Client: The target is Cullin-2-like, from Amniota.

Target sequence: MSLKPRVVDFDETWNKLLTTIKAVVMLDYVERATWNDRFSDIYALCVAYPEPLGERLYMETKFFLENHVRHLHKTVLDSEEKVLVMYYRNWDEYSKGAEYMDCLYRYLNTQFIKKNKLTEADLQYGYGGVDMSEPLMEIGELALDMWRRLMIEPLQAALIRMLLCEIKK

Starting binder: MKILVARASAALLQTMSDPKLTLKYVDVFINYTQAVEGDPKNSDEERLTGKEMKKKWKRIKVRAEAKDAEERRN

Predicted structure:
């Protein structure tokens, strides 16, 4: 394996990743070769030159997940008489997709755990490089955090009320 | 509708972050799934779903009790 620096076009690589992760979270078929190429693309971004692009990849993935969960939330709100059905279908799909995304992002997850631990150790000396306004999470955990913040928090009271009403029937 | 209620409630409480809110409602749903399991008027599918969700709800309750106890210590 060569130790040569890797120059990577982030926008081009991200556009390919975005297409694939949309399919993954919707549980659409992804060919094994495509999956392997995206796995390699994540690696390439993490080791990119002149600077690693893992933080940028994380933030773009977070933005994607936020927008996806906001969309799913809207579909639940728009379903009227089928709110419980849409909630459960979306949860079943999203939770499975999150597991697949966590697997695809294995290299980023491993590197962010290392960087996060070093950043925490470095905080007393003023080291920078990663925005510490929110905790960094493995992608599967991040996906579930987005679900809690953007789906559960706004809907839990209504969902509980609907469930209790159905139980009384 | 009984299958949907059992599945949706388990999905909701499994994903809630507040253990006190979970514990407020978990017994209502355990009792419901137990009733679904035990009612001979329900189909075999409904009774099996009730049994499976009851087990899931009991695990959710144990987790929420542990998380609530941990939060009180901190």

Consultant: Every structure and outcome here is computed, so each verdict reflects a prediction and not a measurement.

Client: What do M16I and Y32R do to the starting binder?

Consultant: The variant is predicted to bind worse. Binder M16 rests against target I160, whereas isoleucine only grazes I152 and Q156. R32 keeps the tyrosine's contact with target I167 and adds hydrogen bonds to the backbone of E166, I167 and K169, but binder M1, L4 and V5 each lose a contact. The new bonds may not repay the lost packing. The start remains the incumbent.

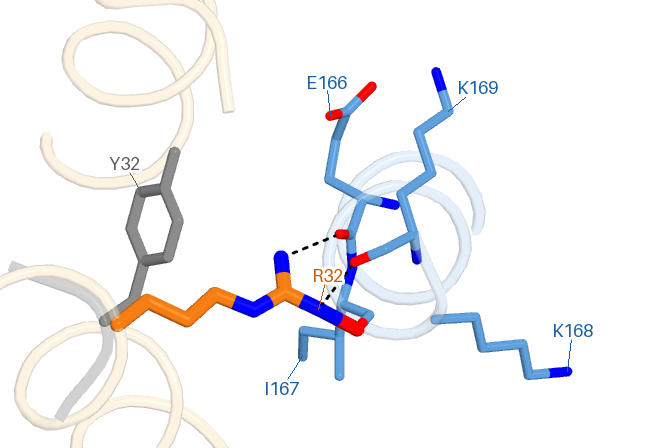
Y32R near target E166, I167 and K169, with the old binder laid onto the new pose, the old side chain gray, the new one orange and target residues blue. The close-ups each come from a single predicted structure, whose polar contacts are dashed; only those that persist from model to model count as bonds in the text.

Client: How about A8W, T15Y and S17K?

Consultant: A large predicted loss, with no reliable placement of the binder. In the incumbent, A8 lightly brushes target Y87, Y88 and L163, S17 skims R148, and T15 nestles against W91, W147 and I152. Two bulky rings may crowd this face, though no single substitution can be blamed.

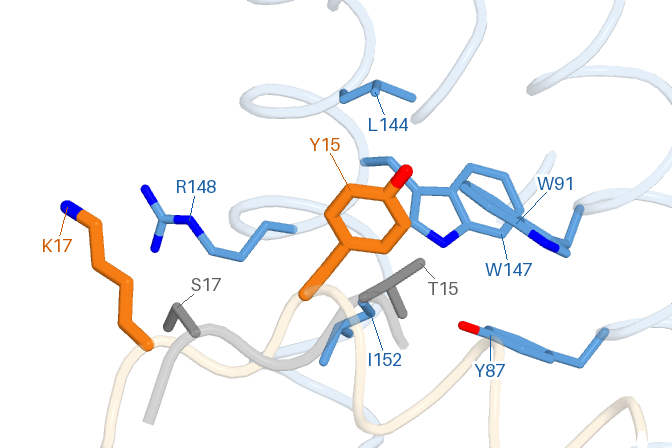
T15Y and S17K with target W91, W147, R148 and I152.

Client: And A8M, L12N and Q14L?

Consultant: This variant is predicted to bind far worse, and its pose is also uncertain. Binder A8 and Q14 start with only marginal contacts, while L12 lies against target I152, Q156, L159 and I160. A polar asparagine plausibly suits that mostly hydrophobic patch poorly, but the other substitutions may contribute.

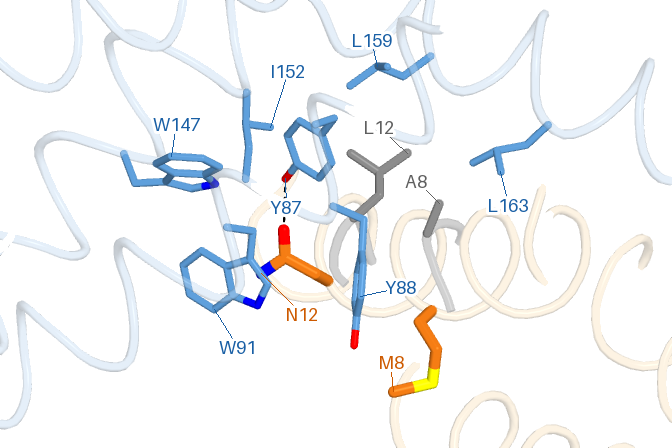
L12N and A8M with target Y87, Y88, I152, L159 and L163.

Client: What happens with S17D and L21I?

Consultant: Together they give a predicted loss. Binder D17, like the serine, hardly reaches target R148, so no salt bridge appears. L21 leans on target I160, but isoleucine, which branches nearer the backbone, only brushes it and Q156. Binder A11, L12 and T15 each lose a contact while L4 gains one, suggesting a looser fit.

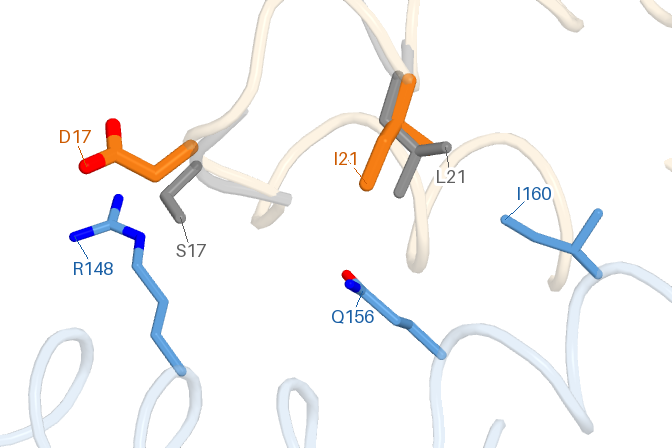
L21I and S17D with target R148, Q156 and I160.

Client: What about T15N alone?

Consultant: It is predicted to bind better and becomes the incumbent. Asparagine keeps the contacts with target W91, W147 and I152, although the backbone hydrogen bond to R148 goes. Binder A11 trades its contact with target Y88 for a backbone hydrogen bond to Y87, and M16 leaves I160. The compact amide may let the first helix seat more favorably.

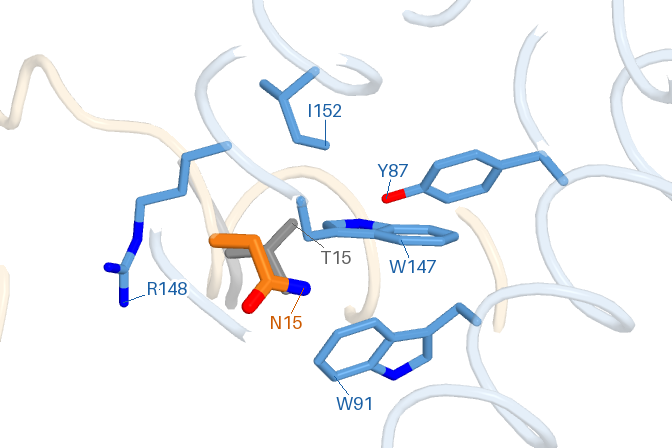
T15N with target Y87, W91, W147, R148 and I152.

Client: From there, N15Q with F29Y?

Consultant: The predicted loss is large, yet both positions keep their partners: target W91, W147 and I152 for Q15, and L163 and I167 for Y29. Binder M16 regains target I160, but the A11 hydrogen bond to Y87 disappears. Either the longer amide or a hydroxyl beside hydrophobic residues could be responsible.

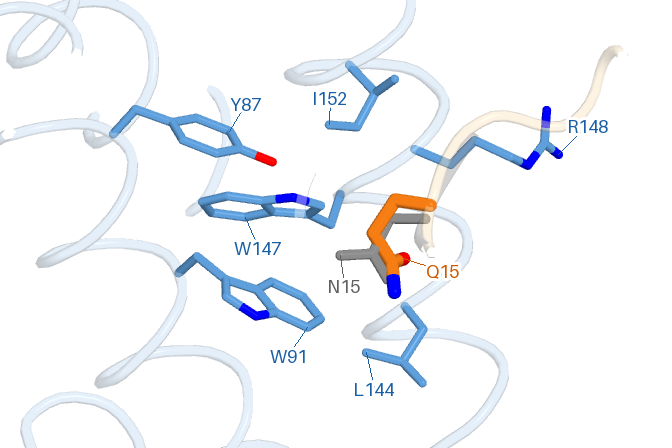
N15Q with target Y87, W91, W147 and I152.

Client: How does L12Q fare?

Consultant: It is predicted to bind far worse. Glutamine still reaches target Q156 and L159 but gives up I152 and I160, and the binder's A11 loses its hydrogen bond to Y87. As a lone substitution, this is good evidence that the patch favors leucine's hydrocarbon over a polar group.

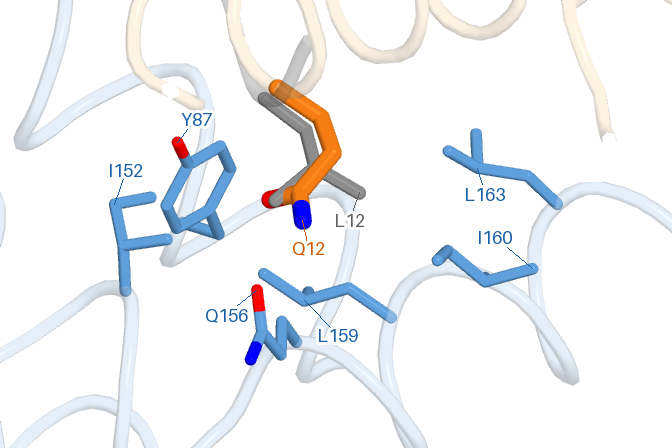
L12Q with target I152, Q156, L159 and I160.

Client: And K41E with V62K?

Consultant: That pair brings a large predicted gain and is carried forward. Neither position, in a binder loop and the third helix respectively, touches the target consistently before or after. Elsewhere, binder A11 picks up target Y88, M16 meets I152 and L21 meets Q156. An indirect effect on the fold is possible, but the contacts do not reveal the cause.

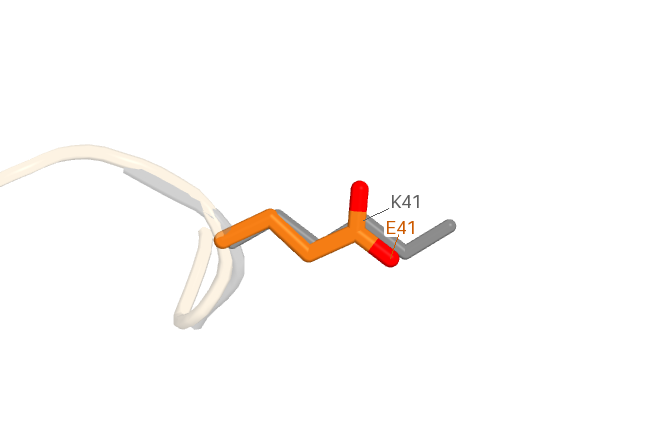
K41E, with no target residue close enough to draw.

Client: What does R7K do?

Consultant: Predicted binding is essentially unchanged, so the incumbent keeps R7. Both side chains lie against target Y88, and only the contact between binder L21 and target Q156 drops out. A long, positively charged side chain of either kind seems to serve beside that ring.

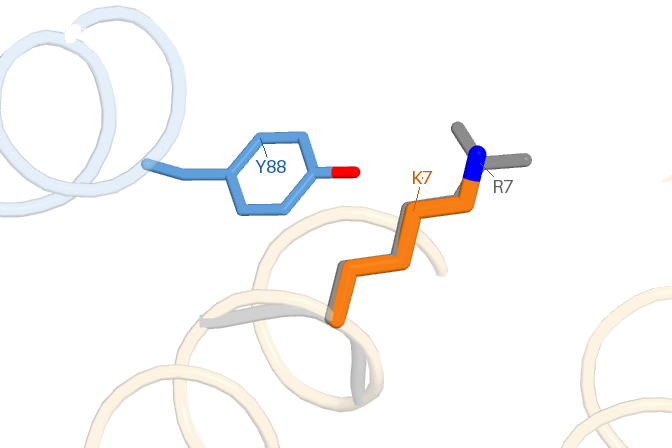
R7K with target Y88.

Client: What about L12Y, F29L and Y32F together?

Consultant: They produce a large predicted loss and no trustworthy pose. In the incumbent, L12 covers the patch around target L159, F29 spans L163, L164 and I167, and Y32 adjoins I167. Tyrosine may be too bulky at 12, or leucine too small at 29, but their effects cannot be separated.

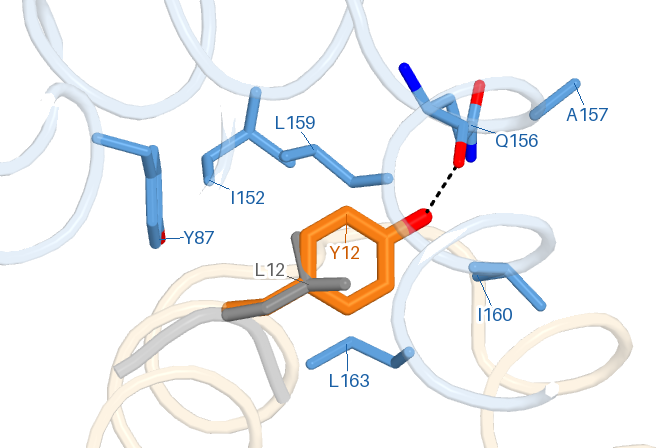
L12Y with target I152, Q156, L159 and I160.

Client: And L48K?

Consultant: The variant is predicted to bind worse. This position in the binder's third helix has no lasting contact with the target in either form. Still, the three contacts that arrived with K41E and V62K vanish, so the leucine may support the binding face indirectly.

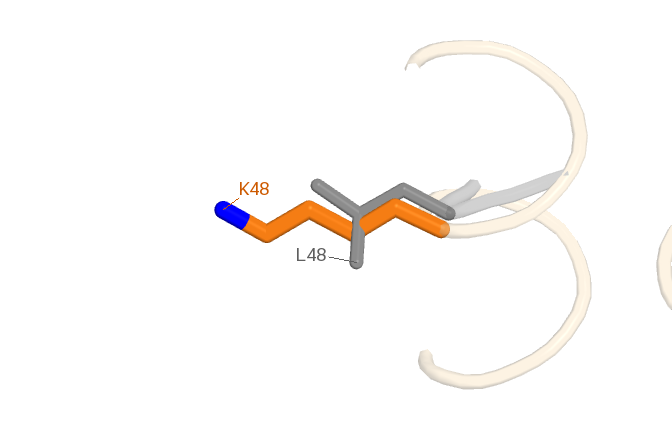
L48K, with no target residue near enough to show.

Client: How do V5E, Y25L and Y32W turn out?

Consultant: They amount to a large predicted loss. Binder V5 touches target L163, E166 and I167; glutamate loses I167 and puts a negative charge near E166, which probably repels it. L25 keeps target I160 but lacks the tyrosine's reach to L164, while W32 retains I167. Both the charge and the reduced packing are suspects.

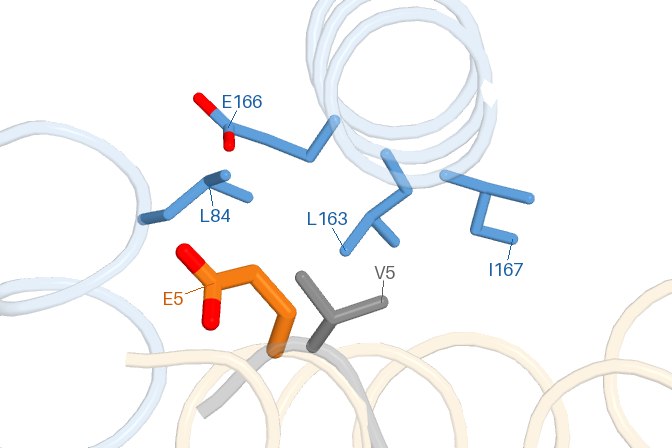
V5E with target L163, E166 and I167.

Client: What about L4D?

Consultant: It is predicted to bind far worse. Binder L4 sits against target L84, V85 and Y88. Aspartate keeps only Y88, albeit with a new hydrogen bond, and binder M16 and F29 each shed a contact. That bond, and another from the N15 backbone to target R148, apparently cannot replace the hydrophobic cover.

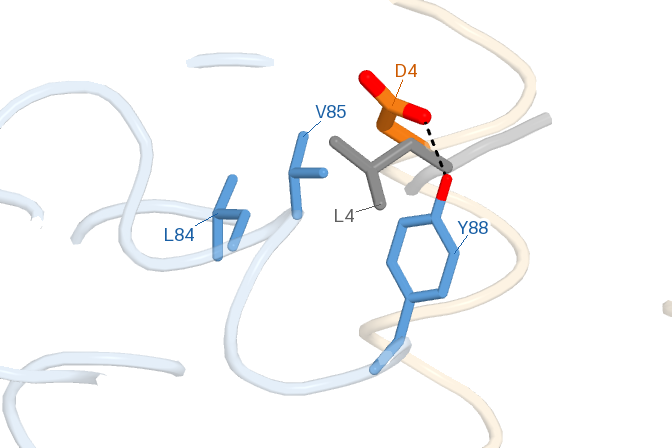
L4D with target L84, V85 and Y88.

Client: And A11S, W57L and A66E?

Consultant: This is a predicted gain, and all three enter the incumbent. Binder A11 contacts target Y88 and W91 and bonds to Y87 through its backbone. Serine keeps W91, leaves Y88, and both hydrogen-bonds to Y87 and rests against it. That may help, although binder S9, M16 and L21 each lose a contact. Positions 57 and 66 in the third helix stay off the interface, but they may share the credit.

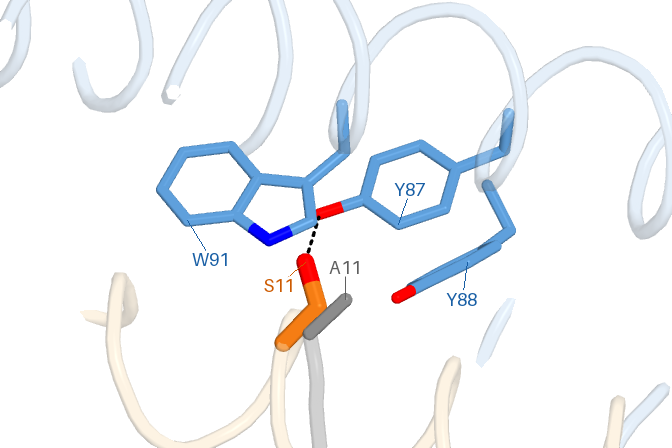
A11S with target Y87, Y88 and W91.

Client: What comes of I3K, T22V and R59K?

Consultant: There is no appreciable predicted change, and the incumbent stands. These positions, one in each binder helix, make no persistent target contact before or after. Binder M16 regains target I160 without evident benefit.

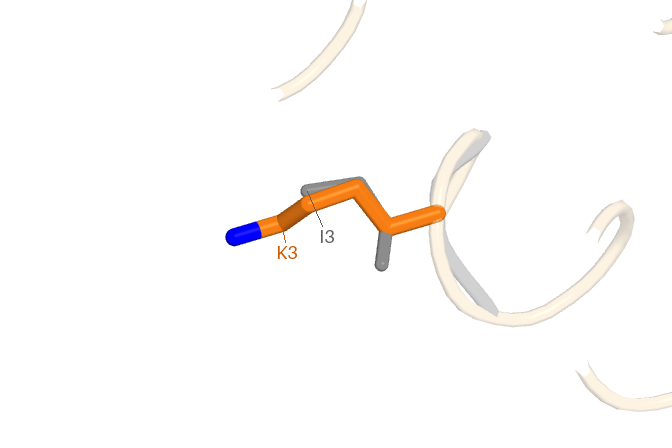
I3K, with no target residue within drawing range.

Client: Which design comes out best overall?

Consultant: The one carrying A11S, T15N, K41E, W57L, V62K and A66E. It has a confidently modelled interface and is predicted to bind far better than the start.

Final binder: MKILVARASASLLQNMSDPKLTLKYVDVFINYTQAVEGDPENSDEERLTGKEMKKKLKRIKKRAEEKDAEERRN

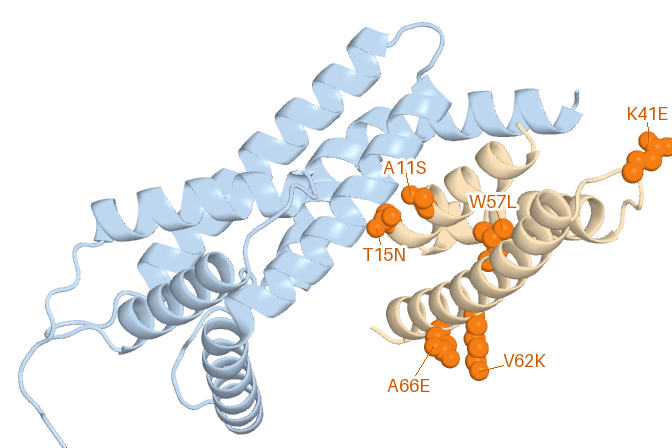
The final complex, with the target pale blue, the binder pale orange and side chains that differ from the start as orange spheres.

Client: So what does this target want from a binder?

Consultant: The predictions favor hydrophobic side chains along the target's helices. On the binder's first helix, the clearest cases are L4 against target L84, V85 and Y88, and L12 against I152, Q156, L159 and I160. Binder V5 covers target L163, E166 and I167, and either arginine or lysine at 7 suits Y88. On the binder's second helix, aromatic Y25, F29 and Y32 cover target I160, L163, L164 and I167, though none is tested alone.

Compact polar residues are favored near the target's rings: binder N15 beside W91 and W147 and, less certainly, S11 beside Y87. Positions away from the interface also count, with the binder's E41 and K62 favored as a pair and leucine preferred to lysine at 48.

The predictions argue against aspartate at 4 and glutamine at 12, and against trading hydrophobic packing for a hydrogen bond there. On evidence from combined substitutions only, they also disfavor bulkier residues at 8, 12 and 15, and a negative charge at 5 beside target E166.